Mutating a nanobody against an RNase A-like domain

The target is an RNase A-like domain-containing protein from Enterobacterales: MARHIGQTDEQMIARLGVPKAPARASTFYNIRHAELLISDALSVKGHQIESALKYMQPGSRLRLDHRFNISTGRYIDKGTTSFKKSFGLRVIIEAKKLGDKTYYIVTAYPVP

The starting nanobody, numbered sequentially like the target, is: EVQLVESGGGLVQAGGSLRLSCVASGIILRKSLVAWYRQPPGNERDWVATILGTRTAYADSVKGRFTVSRDNAKNTLYLQMNSLEPEDTATYYCWDRKKNIWGQGTLVTVSS

Computed backbone of the complex, before any changes:
């Protein structure tokens, strides 16, 4: 289950305010929009995913980067004060069984 | 030729309603992720609403006032806009993910 879809602004800000915070935090506009964008990206990349899963060991992860010409959400870089619009989407999937071509979504988030 | 053509924009008083249309040719809207965006004067293009199949998503600022829908027989996307506010003044664009194209836009002006 993709429990990390649609992270809130508060989650982003909290993540940047801790020791060893990431270089960037990002959020989809809302959960429903995130679900539609992710569904589209996974459908478009279906052959790429199937081909990759053929050789992946269970528990290994694949990073999928997908570009839109529409905004996917907002992001903020560590050390800055302004949110910017993102136009990319990153989805991390994890293989379930060797050769089974099944997976689950570990996380998804907008990227610049 | 692939084309999206918006219509239905105009001048309306605050509290009023408008219905925008986006007629598609050369693509089948029912099989695509399609969306409305708007560009207020002097500003960036903002997300308004998205439809994929029967699933919809709305920007928080328009939720409850705007409804996106699709007429598959006419290959047309609609945006019903109710309870319009001056902040809704913008050029409205439809966008299709499958061909990654925009229409030319239709201007909506909401006066107080």

All structures here are modelled, so every effect on binding is a prediction rather than a measurement.

Problem. In the binder's CDR3, R97 forms a salt bridge with target D40, hydrogen-bonds to H66 and lies against F68. Does binding get better or worse with R97->A?

Solution. Worse, the prediction says, and the starting design remains the running best. The variant cannot be placed reliably on the target, suggesting that the starting pose leans on arginine's charge and reach.

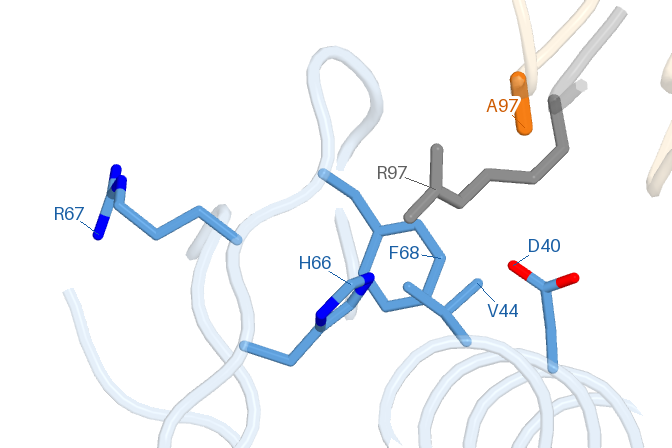
R97->A near target D40, H66 and F68, with the old side chain gray, the new one orange and target residues blue. Throughout, dashed lines are the polar contacts of just the one model drawn; some don't hold up in repeat predictions, and the text doesn't count them.

Problem. Binder L52, in CDR2, rests against L36 on a target helix. How does L52->M affect recognition?

Solution. Predicted recognition suffers, so leucine stays. Methionine still meets L36, and the contacts alone do not explain the drop.

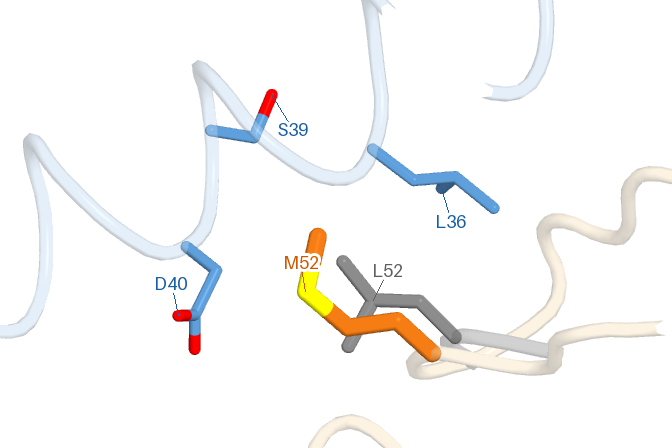
L52->M near target L36, S39 and D40.

Problem. T50, also in CDR2, touches target L36 too. Does T50->D leave binding unchanged?

Solution. No, computed binding falls sharply, and the mutation is dropped. No dependable pose emerges. Burying a negative charge beside a leucine is probably costly.

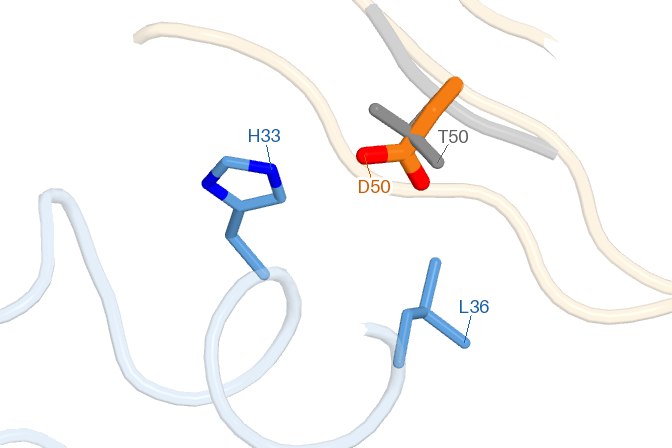
T50->D laid onto the earlier pose, near target H33 and L36.

Problem. Return to binder R97 and its contacts with target D40, H66 and F68. Is R97->Q expected to enhance or reduce affinity?

Solution. It is expected to reduce it greatly, and is rejected. The pose becomes uncertain. Glutamine can hydrogen-bond but, like alanine, cannot supply the salt bridge this arrangement seems to need.

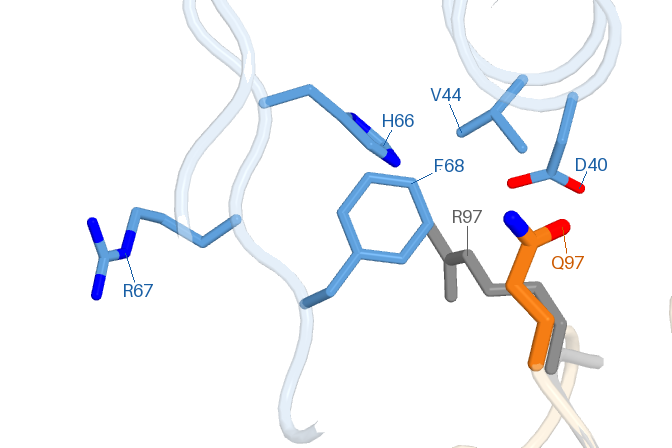
R97->Q laid onto the earlier pose, near target D40, H66 and F68.

Problem. R55 in CDR2 lies against target L36. Where does the R55->S variant stand relative to the running best?

Solution. Far behind in predicted binding, so arginine stays. The model finds no convincing placement, perhaps because serine lacks the long aliphatic stem that can cover a leucine.

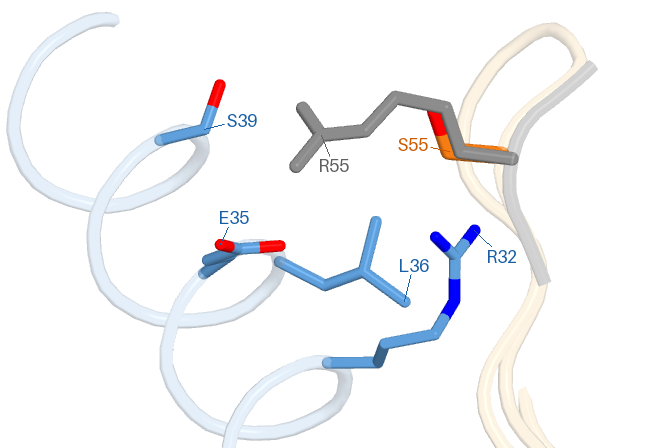
R55->S near target E35, L36 and S39.

Problem. L33 in CDR1 contacts target L36 and D40. State how L33->V alters the interaction.

Solution. The modelled interaction is greatly diminished, and leucine is retained. The binder has no trustworthy pose. Valine is hydrophobic too, but may be too short to reach the helix.

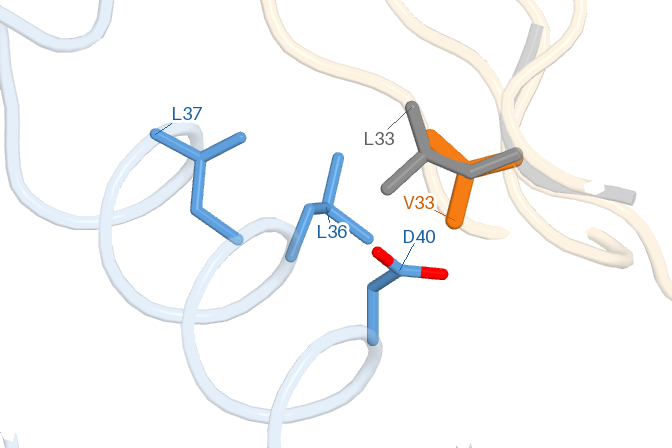
L33->V near target L36, L37 and D40.

Problem. Binder L52 still leans on target L36. Is binding better or worse with L52->V?

Solution. Much worse, by prediction, and the mutation is discarded. The placement is unreliable. Valine fares worse than methionine did, hinting that length matters here.

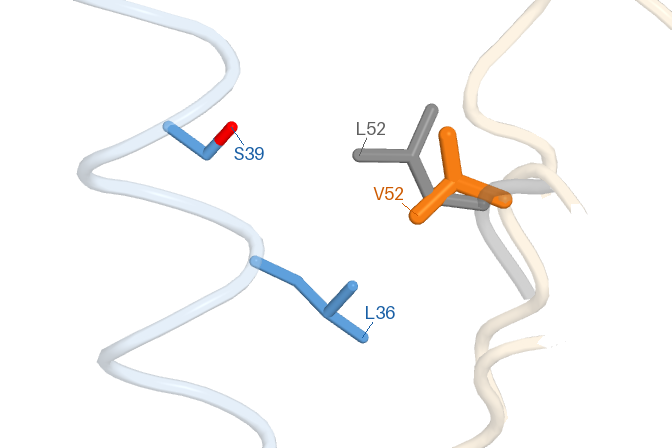
L52->V near target L36 and S39.

Problem. W95, at the base of CDR3, sits against I70 in a target loop. What does W95->I do to recognition?

Solution. Predicted recognition improves greatly, making this the running best. I95 only grazes target N69 and I70, but binder L33 and A35 now reach I70, and framework Y37 hydrogen-bonds to target S71. Binder W47 loses its contact with N30, and R97 those with H66 and F68. The bulky tryptophan probably kept the target loop from settling against the binder.

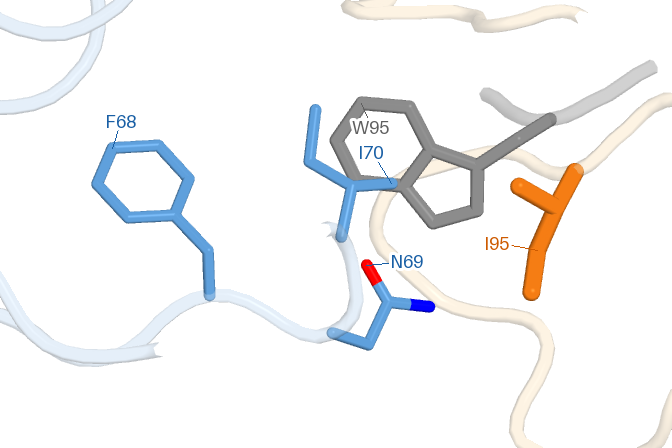
W95->I near target F68, N69 and I70.

Problem. With I95 in place, binder R97 has a salt bridge to target D40 and a backbone hydrogen bond with N69. Does R97->A leave binding unchanged now?

Solution. No, computed binding goes up, and A97 joins the running best. Alanine touches target I70 and bonds backbone to backbone with N69. Binder K98 takes over the D40 salt bridge and gains a backbone bond with N69, while D96 and K99 lose theirs. The mutation that hurt earlier helps here, probably because the reseated interface has less room for arginine and less need of it.

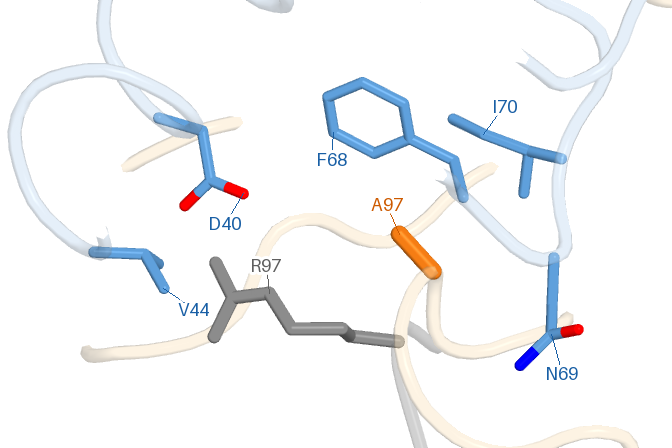
R97->A near target D40, N69 and I70.

Problem. Binder L52 now rests against target D40. Is L52->E expected to enhance or reduce affinity?

Solution. A large reduction is expected, so leucine stays. Glutamate still touches D40, and the neighbouring negative charges likely repel.

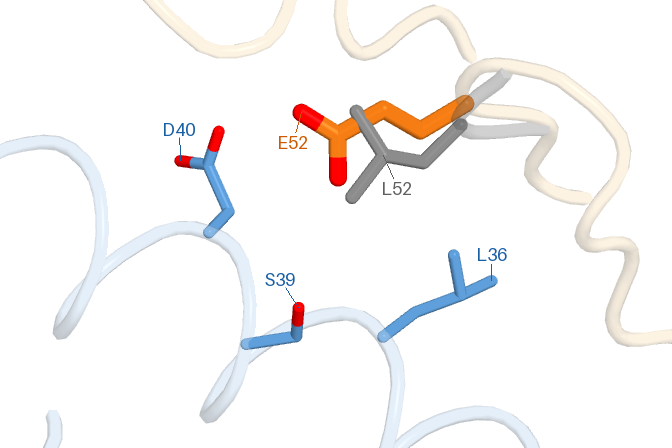
L52->E near target L36, S39 and D40.

Problem. Binder A97 touches target I70 and pairs with the N69 backbone. Where does A97->F stand against the running best?

Solution. Far behind in predicted binding, and it is set aside. Phenylalanine contacts target L37, F68 and I70 and keeps a backbone bond with N69, and binder W47, I95 and D96 gain contacts. However, binder L33 and A35 lose I70, and L52 loses D40. The ring seems to wedge the surrounding interface apart.

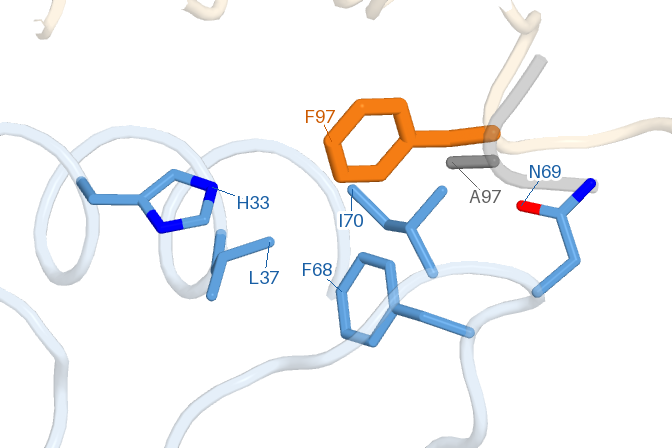
A97->F near target L37, F68, N69 and I70.

Problem. Binder L33 contacts target D40, F68 and I70, while T50 hydrogen-bonds to H33 and touches L36. Binder L52 meets D40, and R55 covers L36 and hydrogen-bonds to S39. State the joint effect of L33->I, T50->N, L52->I and R55->L.

Solution. The modelled interaction is greatly diminished, and none is kept. No credible pose remains. Reshaping so much of the helix-facing surface may spoil its fit, but no single mutation can be blamed.

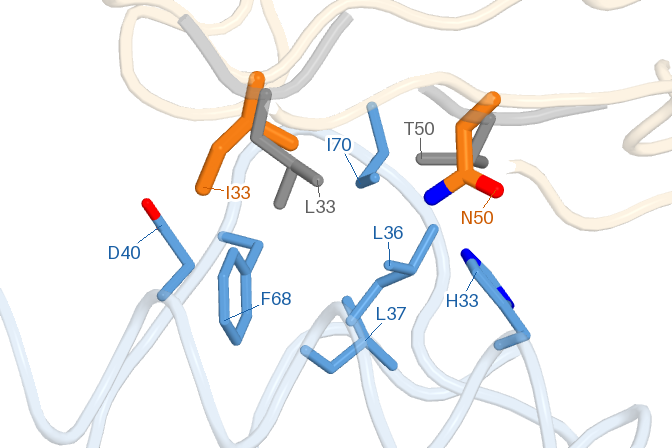
L33->I and T50->N laid onto the earlier pose, near target H33, L36, D40 and I70.

Problem. N100 in CDR3 lies against target N69. Does binding to the target get worse or better with the N100->S variant?

Solution. Most likely neither, by prediction, so the running best stands. S100 makes a backbone hydrogen bond with N69, apparently an even trade.

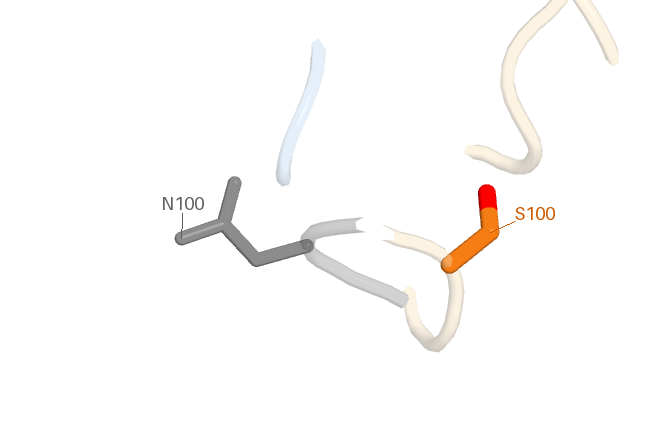
N100->S, with the old binder laid onto the new pose and no target residue close enough to draw.

Problem. Binder L33 touches target D40, F68 and I70, and A57 in CDR2 touches R32 and H33. Binder I95 grazes N69 and I70, which A97 also contacts. How do L33->W, A57->E, I95->Y and A97->L together affect recognition?

Solution. Predicted recognition suffers badly, and the set is rejected. The model cannot settle on a pose. Every side chain grows, so crowding is plausible, though the individual effects are unknown.

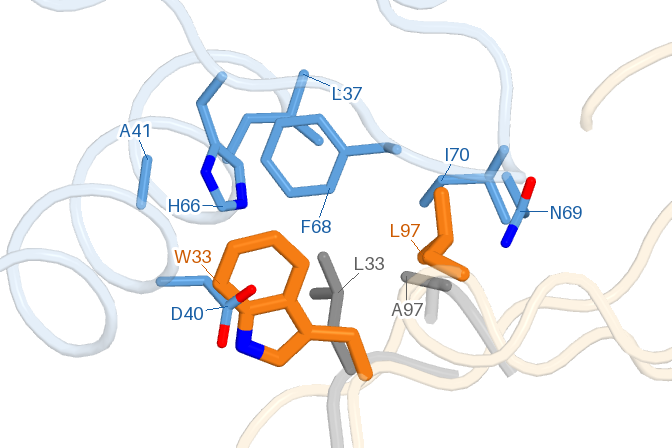
L33->W and A97->L laid onto the earlier pose, near target L37, D40, F68 and I70.

Problem. A35 in CDR1 and A97 both touch target I70. Binder A97 and N100 contact N69, which K99 only brushes. Do A35->L, A97->H, K99->L and N100->Q leave binding unchanged?

Solution. No, computed binding drops steeply, and none is carried forward. L35 still touches I70, and L99 and Q100 skim N69. H97 keeps the backbone pairing, hydrogen-bonds to target D40 and meets F68. Binder L33 trades I70 for L36 and W47 regains N30, but the Y37 bond to S71 and the K98 salt bridge disappear. The added bulk may collectively displace the target loop.

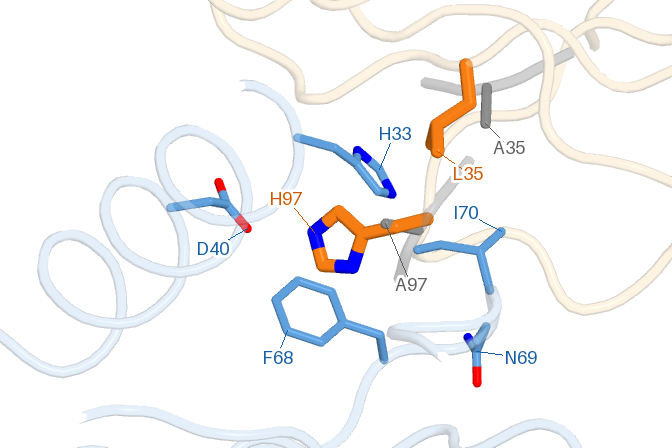
A97->H and A35->L near target D40, F68, N69 and I70.

Problem. K99 in CDR3 makes only glancing contact with target N69. Is K99->N expected to enhance or reduce affinity?

Solution. Neither is expected, and lysine stays. Asparagine is just as peripheral. Binder K98 loses its salt bridge to target D40, suggesting that this bridge is dispensable.

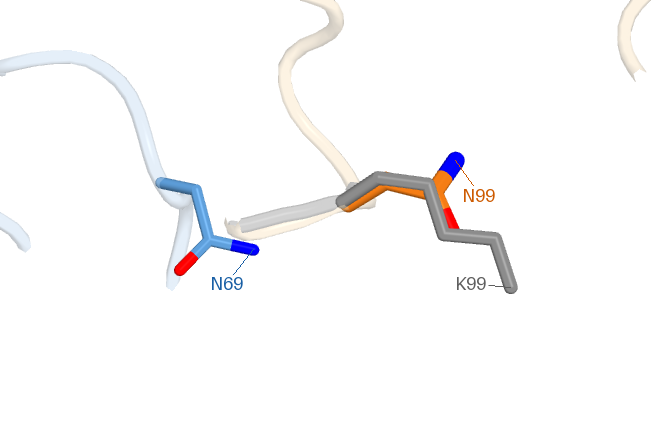
K99->N near target N69.

Problem. Consider again binder A97, beside target N69 and I70. Where does A97->Q stand relative to the running best?

Solution. Behind it in predicted binding, so alanine remains. Glutamine hydrogen-bonds to the backbone of target R67 and N69 and touches F68, but binder K98 loses its bonds with D40 and N69. Again, a larger residue at 97 seems to gain contacts at its neighbours' expense.

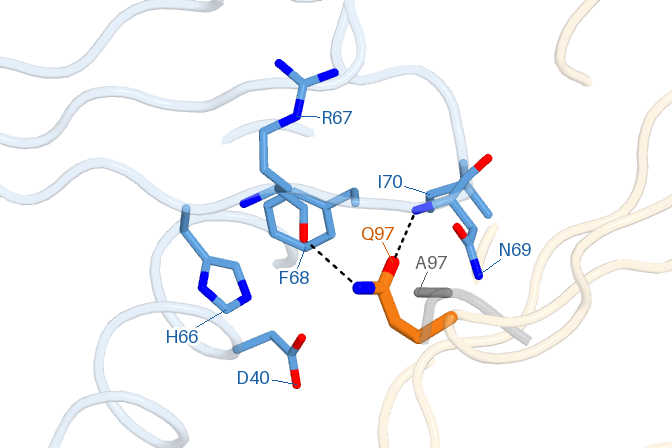
A97->Q near target D40, R67, F68 and N69.

Problem. Binder V34 in CDR1 and T54 in CDR2 make no lasting target contact. Binder L52 touches target D40, and K98 has a salt bridge to D40 and a backbone bond with N69. State the joint effect of V34->L, L52->K, T54->G and K98->Y.

Solution. The modelled interaction is enhanced, and all four enter the running best. L34 and G54 still lack steady contacts. K52 forms a salt bridge with D40. Y98 hydrogen-bonds to target D40 and H66, lies against both along with V44 and F68, and keeps the N69 bond. Complementary charge and broad aromatic contact plausibly help, but no mutation's share is isolated.

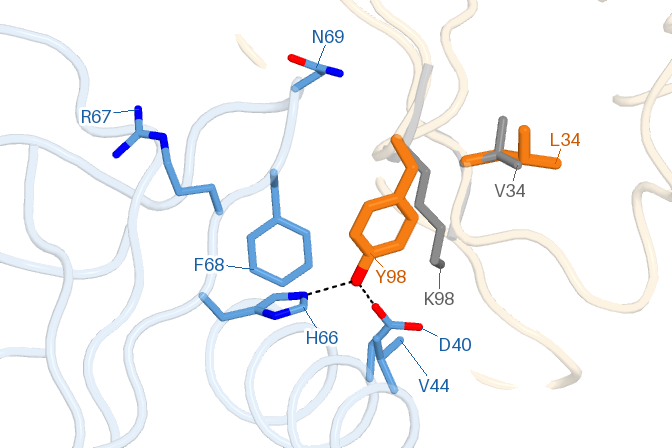
K98->Y and V34->L, with target D40, V44, H66 and F68.

Problem. I28 in CDR1 has no steady contact with the target. Is binding better or worse with I28->T?

Solution. Most likely neither, the prediction says, and isoleucine stays. Threonine makes no steady contact either, which probably explains the indifference.

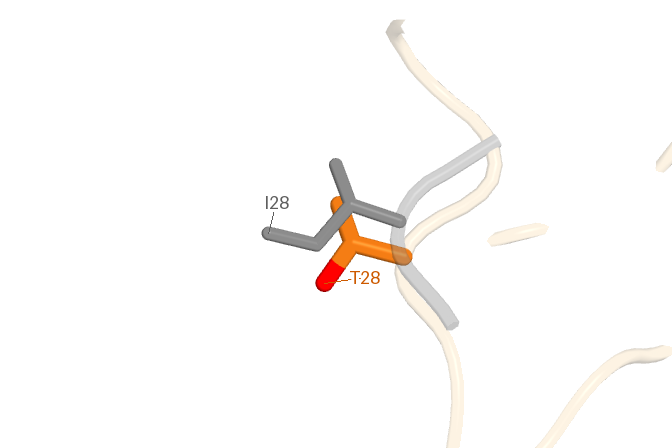
I28->T, with no target residue close enough to draw.

The best design overall carries V34->L, L52->K, T54->G, W95->I, R97->A and K98->Y. It is predicted to bind far better than the start, with a confidently modelled interface: EVQLVESGGGLVQAGGSLRLSCVASGIILRKSLLAWYRQPPGNERDWVATIKGGRTAYADSVKGRFTVSRDNAKNTLYLQMNSLEPEDTATYYCIDAYKNIWGQGTLVTVSS

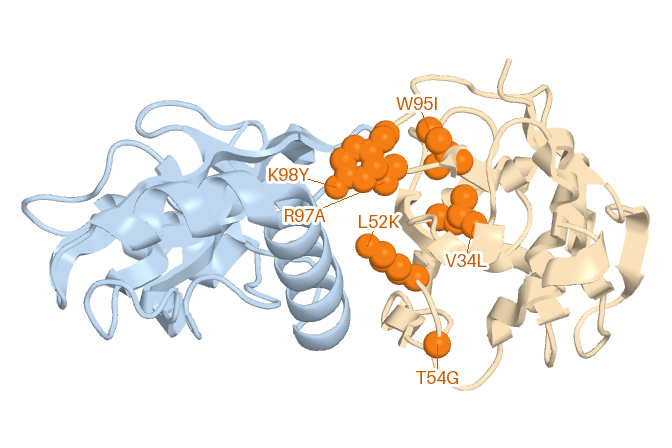
The final complex, with the target pale blue, the binder pale orange and the changed side chains as orange spheres.

The predictions favor a binder that makes room for the target loop from F68 to S71. That means isoleucine rather than tryptophan at binder 95 and, once it is in place, alanine at 97 for a close backbone pairing with N69. Binder L33, A35 and Y37 then surround target I70, with Y37 hydrogen-bonding to S71.

Along the target helix, the predictions favor keeping binder L33, the small neutral T50 and the long R55. Lysine at 52 and tyrosine at 98 suit target D40 and its surroundings, though they were only tested as part of a group. Binder W47, A57 and Y58 contact the target from Y29 to H33, and E44 and R45 hold K85, but none was varied alone. Binder positions 28, 99 and 100 tolerate the polar replacements tried. The changes to avoid are acids at 50 or 52, shorter side chains at 33, 52 or 55, and added bulk at 97 once the loop is seated.